Side-chain substitutions in a minibinder against a bacterial HTH lacI-type domain-containing protein

The target was a bacterial HTH lacI-type domain-containing protein with the sequence: MAATIRSIAAAANVSRGTVDKVLNDRPGVSREVRERVQKIAAEMGYKPNLAGKSLALQKKPLRIGVIILDKNDPFFQDVYAGVKKAAQELKGFGMVVECCVMDHVSVPEQLRCIRELYSKNIVALVLSPLDEAVIRTELNQLAAENIKIVTCNTDIAGVERLCFIGQDLKKSGRVAGDLIGKLLPDGGNVLIITGPEKINALQERIAGFEEIIAGKYPEIKVAAILKNINDNATSYRQTREALQRLDSCNAVYITGRGIGGAGKAVRDIGAGRIKFVCFDKIPETVELIKMGIVDFTITQEPFMQGYLPLKILFDYLFLDKLPAKKQIYTRLEIRTKENIAD

The starting minibinder, 93 residues long, had the sequence: SREAVLDIVRDFKGRDTYDDMLAGRKSEEEAVEALSVLAKFIKMNAYLASLGQPGYDNVFSREEAAIAKEIATELMRKVLSPEAAAEVRAKMN

Here is the predicted structure of the unmutated complex.
């Protein structure tokens, strides 16, 4: 049962006008009545309709900070497009978006963005947080000042946040493992390529993959894991070295970036048919699918990962409506050559 | 439910604004502005609900969005001239 001015008035046995005066701190109500109405409103869980008040007071817009993790990553360019679309739609309601776009995945750069946006008197922050103690500490300091945190794409433990919006990351790893299992009916050796540990999403993708392989496909072995790969040059060099060193490699699973480099290494080595599963619809994955190097890519709706955090914050700040769940998962789609253009 | 949707519509710009529009205490220009905001809000939430993803329909379910369009259309008809109502209604798609 929702607490309203009408229901509070009934519970307190006073007029709606009296409750309105109390809840808006207006004179003309005795101290005794004011305290009784305030107590009843609190007991009933009354939350003011912020949309009505915000629209009446649109002389002071609410500022939302957004940090884009990597301006050079086509995935985050699409996240940014979603942010811009939501910002355009919500500007007329008194919600202003301030963006800080990082040049690359860097803890010092993310700290700079957090501090820059904080100085602009934001009421909320949207980011893809790097999982490091210094970031966690900074975000919890913001949360202690009632700045609402929404995370997207990758998450961080131990931070008070309103919601996470992104792929069900462990499930996506299980999907990738099931695809590799189906691609290798007689078993085989898999090379895993993954990025920095501070990007939790990548670890979840490994955990999900290993869970399915261990439980459902025991004839598949992880022959090596290349770590800290976040660019194509390093990916090419290390993948090529690994493919030359390993007695056999039947599949590549890449959790993050370096897809173009890994693809080139697979092509250049020419060691028979190596199956290849990766993430995202970006120019390099589209090209590698068309060339027959990548068998599957798994998409995660980057536009919605930028758009939906701002909509969730609008609902909370302006309509006093919490998100239905603390995690809102974007659509997981498997793409092949036949549907990559869709 | 219809009652839940009606509460959101009545309270979107504050209940006083809703009451004043019905009582004729708002100019047509003021009513067009308020109802245009409501129309865009309904369009946005109807779109999200249409995507069929858990958690995307935070404000309105698909059924509730259809109800919201009906309620807003009736309010526009009561408060605005036919020409203004048609223009504002179009903003809901």
């Amino acid at each position: 049962m929702a607490a309203t001015i009408r229901s509070i008035a009934a519970a307190a046995n006073v007029s709606r006008g009296t409750v309105d005066k109390v809840l808006n701190d207006r004179p003309g109500v005795s101290r005794e009545v004011r305290e009784r109405v305030q107590k009843i409103a609190a007991e009933m869980g009354y939350k003011p309709n912020l949309a009505g008040k915000s629209l009446a007071l649109q002389k002071k817009p609410l500022r939302i900070g957004v940090i884009i993790l990597d301006k050079n990553d086509p995935f985050f360019q699409d996240v940014y497009a979603g942010v811009k679309k939501a910002a355009q739609e919500l500007k007329g309601f008194g919600m202003v978006v301030e963006c800080c776009v990082m040049d690359h995945v860097s803890v010092p750069e993310q700290l700079r963005c957090i501090r820059e946006l904080y100085s602009k008197n934001i009421v909320a922050l949207v980011l893809s947080p790097l999982d490091e103690a210094v970031i966690r500490t900074e975000l919890n300091q913001l949360a202690a000042e009632n700045i609402k945190i929404v995370t997207c794409n990758t998450d961080i433990a131990g931070v008070e946040r309103l919601c996470f919006i992104g792929q069900d990351l462990k499930k996506s790893g299980r999907v990738a493992g099931d695809l590799i299992g189906k691609l290798l009916p007689d078993g085989g050796n898999v090379l895993i390529i993954t990025g920095p540990e501070k990007i939790n999403a990548l670890q979840e993708r490994i955990a999900g993959f290993e869970e399915i392989i261990a439980g459902k496909y025991p004839e598949i072995k992880v022959a090596a894991i290349l770590k800290n790969i976040n660019d194509n040059a390093t990916s090419y060099r290390q993948t090529r070295e690994a493919l030359q060193r390993l007695d056999s490699c039947n599949a590549v699973y890449i959790t993050g970036r370096g897809i173009g480099g890994a693809g080139k290494a697979v092509r250049d080595i020419g060691a028979g048919r190596i199956k290849f599963v990766c993430f995202d619809k970006i120019p390099e994955t589209v090209e590698l699918i068309k060339m027959g190097i990548v068998d599957f890519t798994i998409t995660q709706e980057p536009f919605m990962q930028g758009y939906l955090p701002l909509k969730i914050l609008f609902d909370y700040l302006f309509l006093d409506k919490l998100p239905a769940k603390k995690q809102i998962y974007t659509r997981l789609e498997i793409r092949t050559k036949e549907n990559i253009a869709d | 439910s219809r009652e839940a949707v009606l509460d959101i519509v009545r309270d979107f710009k504050g209940r006083d604004t809703y009451d004043d529009m019905l009582a004729g205490r708002k100019s047509e220009e003021e009513a067009v502005e308020a109802l245009s905001v409501l129309a865009k809000f309904i369009k946005m939430n109807a779109y999200l609900a249409s995507l069929g993803q858990p958690g995307y329909d935070n404000v309105f379910s698909r059924e509730e969005a259809a109800i919201a369009k009906e309620i807003a259309t009736e309010l526009m008809r009561k408060v605005l001239s036919p020409e203004a109502a048609a223009e504002v209604r179009a903003k809901m798609n």

All structures and outcomes described here were computed, and none was measured.

In the first trial, binding to the target after the substitution of K to L at binder position 13 was predicted to improve. In helix 1, the lysine had only grazed target L55, and the leucine lay just as lightly against target N49 and A51. Elsewhere, binder F41, M44 and L51 gained packing against target F93, E89 and M304, respectively, while binder N58 lost its hold on target I312 and A324. The benefit may therefore have been indirect. This variant became the reference, the best design so far and the basis for the next substitution.

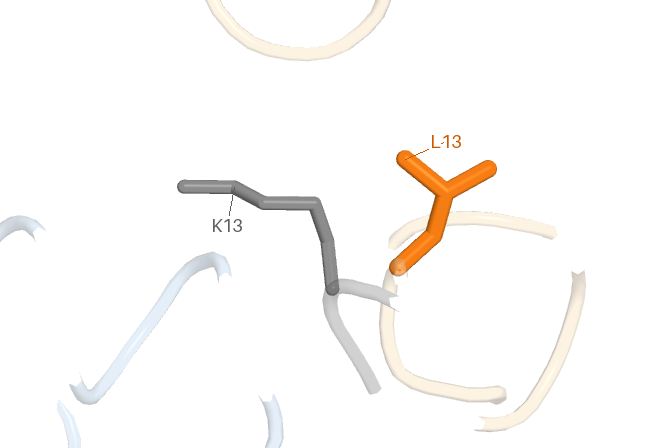
K to L at position 13, with the old side chain gray and the new one orange; target residues, blue in close-ups, were too distant to be drawn. These views use one predicted model apiece and draw its polar contacts as dashes; only those that persist from model to model count as bonds in the text.

In the variant with F to Y at position 12, the predicted interaction with the target was greatly weakened. The phenylalanine, also in helix 1, had rested against target L50 and shared a backbone hydrogen bond with it. With tyrosine, the binder could not be placed reliably on the target. Tyrosine differs only by a hydroxyl group, which may have been costly to bury in these nonpolar surroundings. F12 was retained.

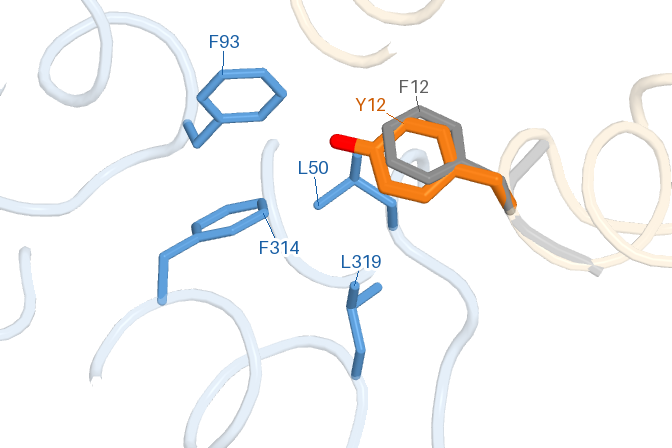
F to Y at position 12, overlaid on the earlier pose with target L50, F93, F314 and L319.

Engineered into the reference together, M to D at position 44 and Y to E at position 56 were predicted to loosen binding severely. M44, in helix 3, had packed against target E89, F93, K311 and F314, and the loop residue Y56 against target L308. The variant had no dependable binding pose. Exchanging large, mostly nonpolar side chains for carboxylates probably sacrificed packing and added a desolvation cost, although the two effects could not be separated. Neither substitution was kept.

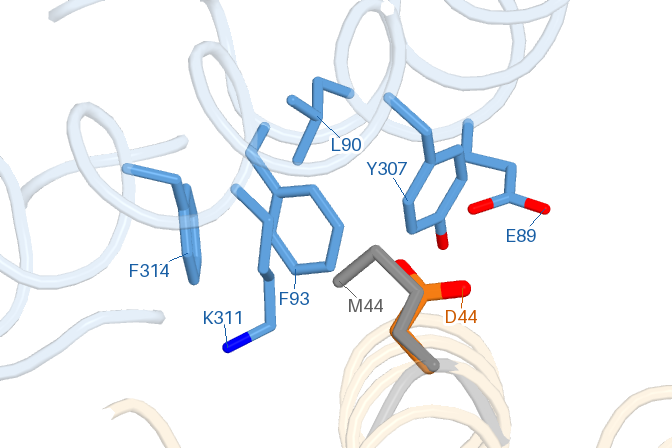
M to D at position 44, overlaid on the earlier pose with target E89, L90, F93, Y307, K311 and F314.

Versus the reference, the variant with A to H at position 34 was the stronger predicted binder. The alanine in helix 3 had made no lasting contact, whereas the histidine reached target L55, suggesting that its ring covered surface beyond the reach of a methyl group. Binder D16 also gained hydrogen bonds to target T4 and the R6 backbone, while binder L51 and Q53 lost theirs to target R331 and Y329. H34 was carried forward.

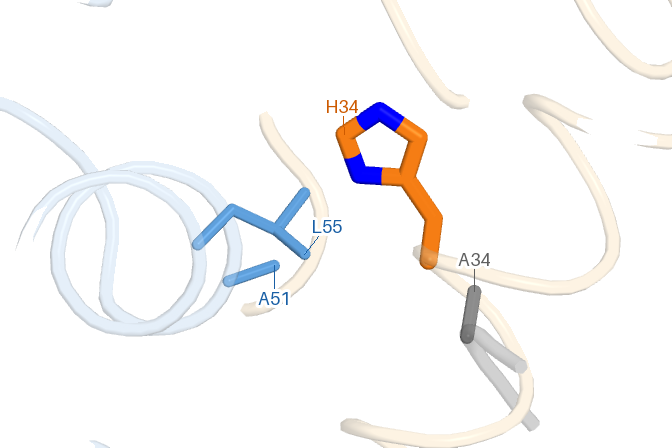
A to H at position 34, with target A51 and L55.

Relative to the reference, Y to L at position 47 made the modelled interaction neither appreciably stronger nor weaker. The tyrosine in helix 3 had lain against target K85 and Y307, and the shorter leucine merely brushed these and target E89. Binder Q53 gained contacts with target I328 and Y329, while binder D16 lost its hydrogen bonds near the target's N terminus. These changes may have offset one another, or the ring may have contributed little. The reference kept Y47.

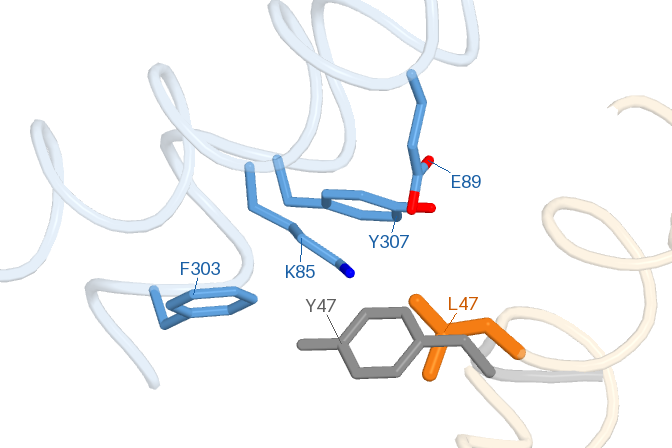
Y to L at position 47, with target K85, E89, F303 and Y307.

Under the paired substitutions N to L at position 45 and Y to K at position 56, predicted affinity went down sharply. N45, in helix 3, had formed a hydrogen bond to target K311. Y56 had nestled among target L308, K311, I312 and I328 and formed a hydrogen bond to target D315. No reliable pose emerged for the variant. A leucine side chain cannot form hydrogen bonds, and lysine lacks the broad face of an aromatic ring, so either change could have been responsible. Both were discarded.

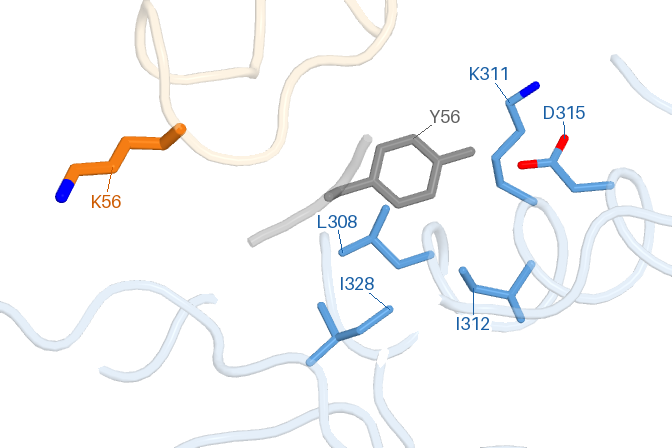
Y to K at position 56, overlaid on the earlier pose with target L308, K311, I312, D315 and I328.

After D to A at position 11 and F to L at position 12, computed binding improved. Position 11 remained in glancing contact with target N49. The phenylalanine had packed against target L50 and A51 with a backbone hydrogen bond to A51; the leucine packed against L50 and made backbone hydrogen bonds with both. Binder V37, L51 and Q53 gained contacts with target L50, R331 and I328, respectively, while binder D16 and D20 let go of target T4 and R6. Leucine may have let the backbones align better, and alanine may have steadied helix 1, but this trial could not apportion the credit. Both entered the reference.

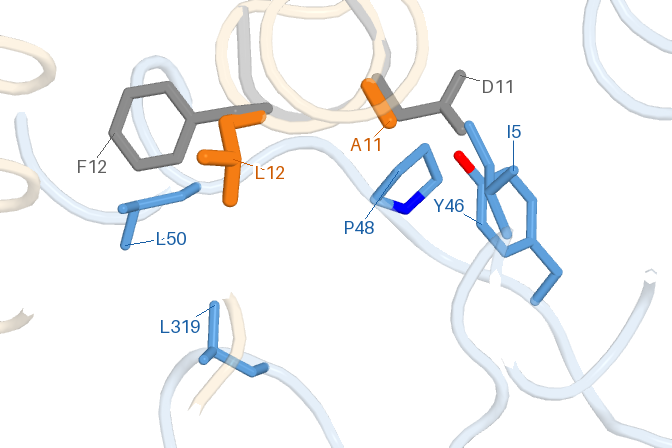
D to A at position 11 and F to L at position 12, with target I5, Y46, P48, L50 and L319.

In the variant with F to I at position 41, the predicted interaction was much weakened. From helix 3, the phenylalanine had contacted a hydrophobic cluster of target L50, F93, F314 and L319, of which isoleucine reached only F93. Binder L12 also lost both backbone hydrogen bonds, and new packing by binder H34, V37 and Y56 did not compensate. The shorter, beta-branched side chain probably left the cluster underfilled and changed how the binder sat. F41 stayed.

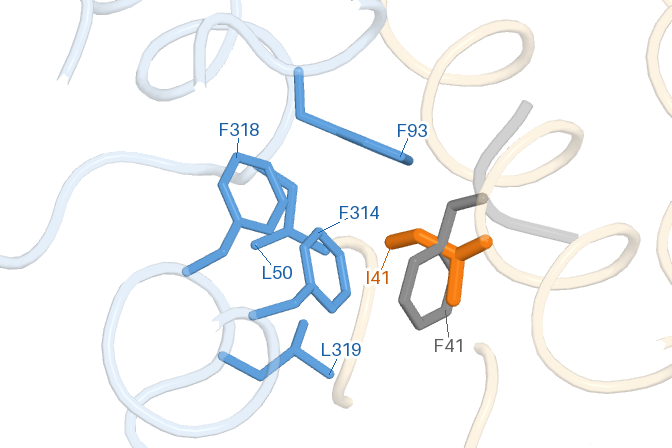
F to I at position 41, with target L50, F93, F314, F318 and L319.

Introduced into the reference, Y to R at position 47 roughly preserved predicted binding. The arginine gave up the tyrosine's packing against target K85 but kept that against Y307, adding a hydrogen bond to Y307 and a salt bridge with target E89. Such polar interactions often do little more than repay the cost of displacing water. Together with the leucine trial, this suggested a tolerant position, and the reference was left as it was.

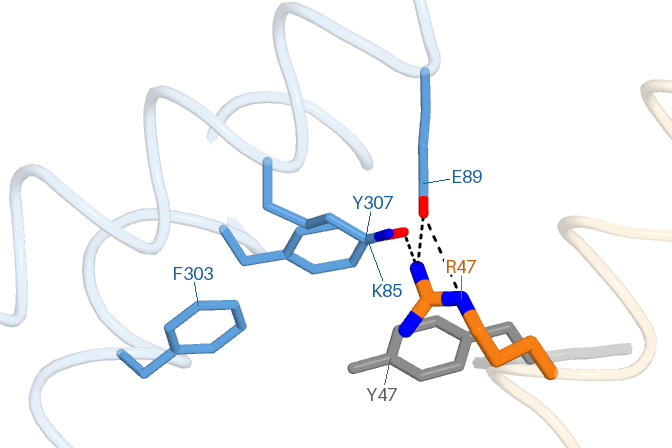
Y to R at position 47, with target K85, E89, F303 and Y307.

Compared with the reference, the variant with A to V at position 11 was expected to be the weaker binder. Both side chains only skimmed target N49, so local contacts did not explain the result. Farther away, binder D57 lost its packing and salt bridge with target K321, and binder Q53 traded target I328 for M304. Valine suits a helix less well than alanine and may have disturbed the backbone next to binder L12. It was not adopted.

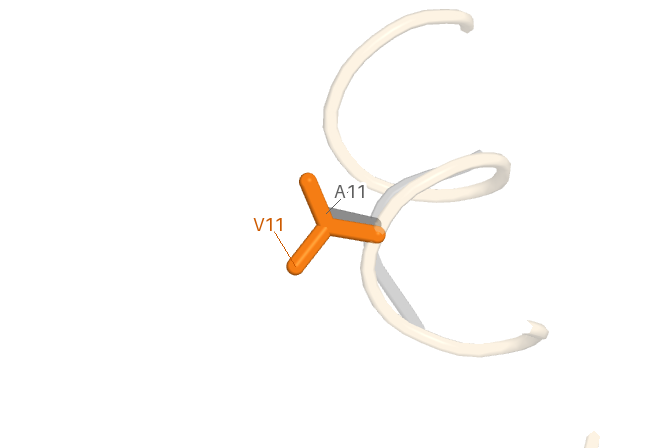
A to V at position 11, with no target residue near enough to be drawn.

Relative to the reference, A to E at position 4 left the computed interaction about as strong as before. Neither residue made a persistent target contact from this early part of helix 1, so the added charge presumably remained in solvent. Binder Q53 gained packing against target M304 without evident benefit, and A4 was retained.

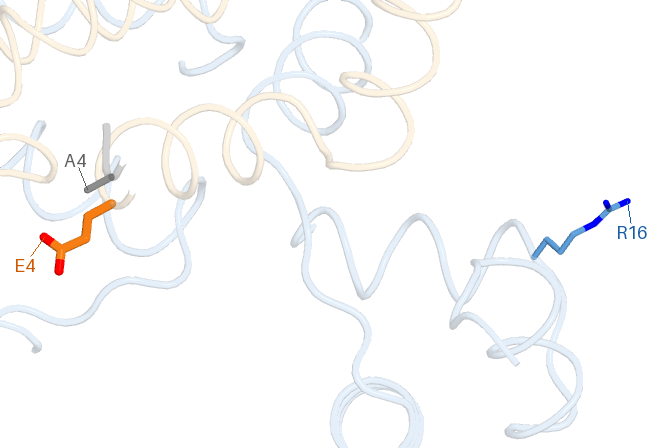
A to E at position 4, with target R16.

With D to W at position 57, predicted affinity fell steeply. The loop aspartate had held target K321 through packing, a backbone hydrogen bond and a salt bridge, and tryptophan kept only the packing. Binder M44, L51 and Q53 also lost contacts with target E89, R331 and I328, respectively. The bulky, neutral ring could not pair with the lysine's charge and may have displaced the loop. The reference kept D57.

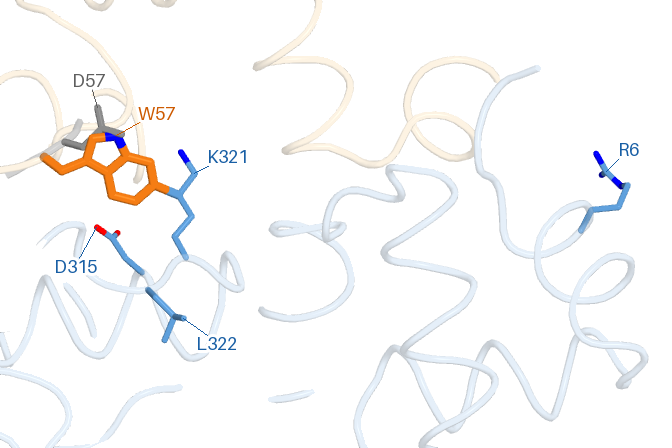
D to W at position 57, with target R6, D315, K321 and L322.

Binding after R to E at position 10 was predicted to be essentially unchanged. Neither the arginine nor the glutamate engaged the target steadily from this site in helix 1, which probably explained why even a charge reversal was tolerated. The substitution was not carried forward.

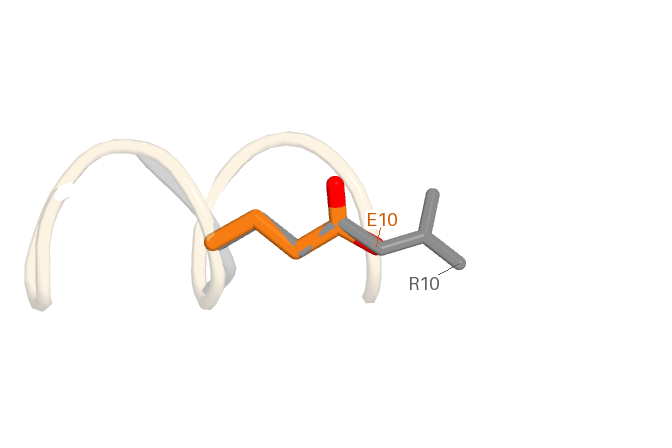
R to E at position 10, with no target residue close enough to be shown.

In the variant with G to D at position 14 and P to A at position 54, both in loops, the modelled interaction was about the same. The aspartate packed against target N49, which the glycine had only grazed. The alanine, like the proline, brushed target I328 and Y329, but it no longer reached R331, and binder L51 and G52 lost their backbone hydrogen bonds to that arginine. The substitutions may have been individually neutral or may have cancelled out. Neither was kept.

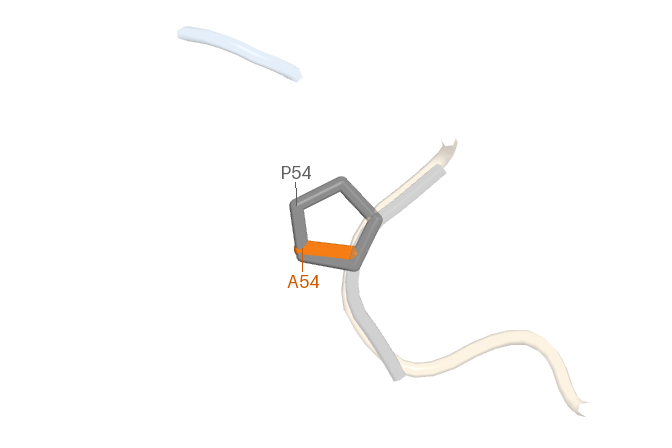
P to A at position 54, with no target residue within drawing distance.

Built into the reference, L to P at position 12 loosened predicted binding greatly. Proline retained the packing and backbone hydrogen bond with target L50 but lost the bond with target A51. Contacts of binder M44, L51 and Q53 were lost too, although binder N45 gained a hydrogen bond to target K311. Proline has no amide hydrogen and restricts the main chain, so it probably spoiled the pairing of the two backbones. L12 remained.

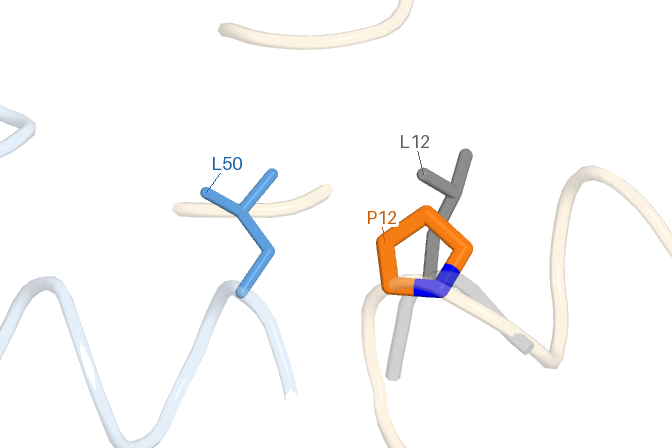
L to P at position 12, with target L50.

Versus the reference, the variant with A to D at position 11 was the weaker predicted binder. The restored aspartate, like alanine, scarcely met target N49. Binder D20 regained its salt bridge with target R6, but binder R25 came close to that same positive charge, and binder M44, L51 and Q53 lost contacts with target F93, R331 and I328. This reversal isolated position 11 and indicated that alanine itself helped alongside L12. Aspartate, like valine, favors a helix less than alanine does, which could account for both results. A11 was retained.

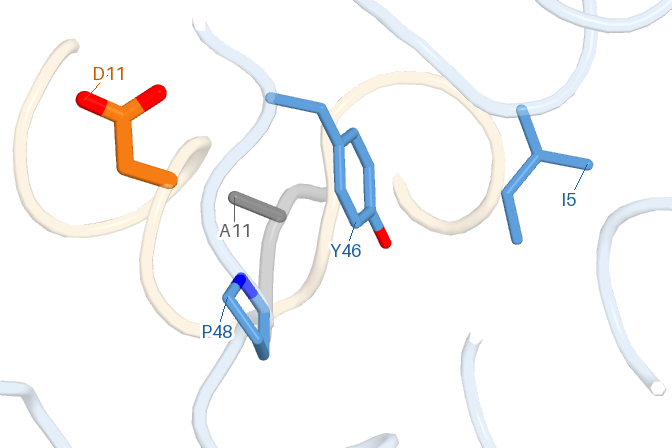
A to D at position 11, with target I5, Y46 and P48.

The best design overall came from the seventh trial and was predicted to bind far better than the start, with a confidently modelled interface. It carried D to A at position 11, F to L at position 12, K to L at position 13 and A to H at position 34, giving the sequence: SREAVLDIVRALLGRDTYDDMLAGRKSEEEAVEHLSVLAKFIKMNAYLASLGQPGYDNVFSREEAAIAKEIATELMRKVLSPEAAAEVRAKMN

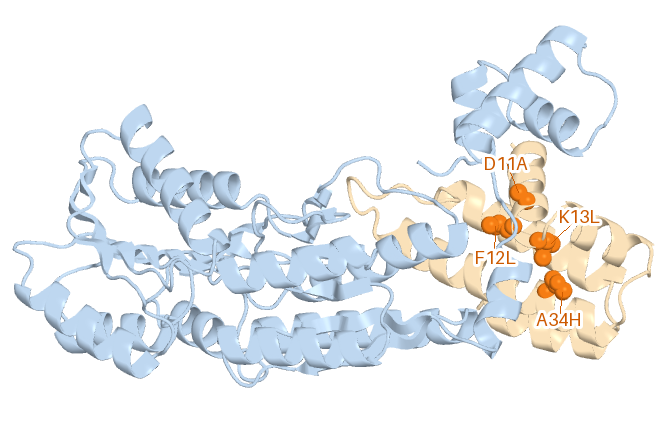
The final complex, with the target pale blue, the binder pale orange and the side chains that differ from the start as orange spheres.

The predictions favored a binder that laid a largely nonpolar face of helix 3 along the target. Aromatic F41 fitted against target L50, F93, F314 and L319, flanked by binder V37, M44 and L48, none of which was varied alone, and H34 extended this face to target L55. In helix 1, they favored a small helix-forming residue at position 11, leucine over lysine at 13, and a nonpolar residue at 12 whose backbone could pair with target L50 and A51. In the loop, they favored acidic D57 opposite target K321, with binder Y56 covering target L308 and I312 and bonding to D315.

Binder positions 4, 10 and 47, and the pair 14 and 54, tolerated the substitutions tried. The predictions argued against valine or aspartate at 11, tyrosine or proline at 12, isoleucine at 41 and tryptophan at 57, and against a charged residue at 56 in the pairings tried with aspartate at 44 or leucine at 45.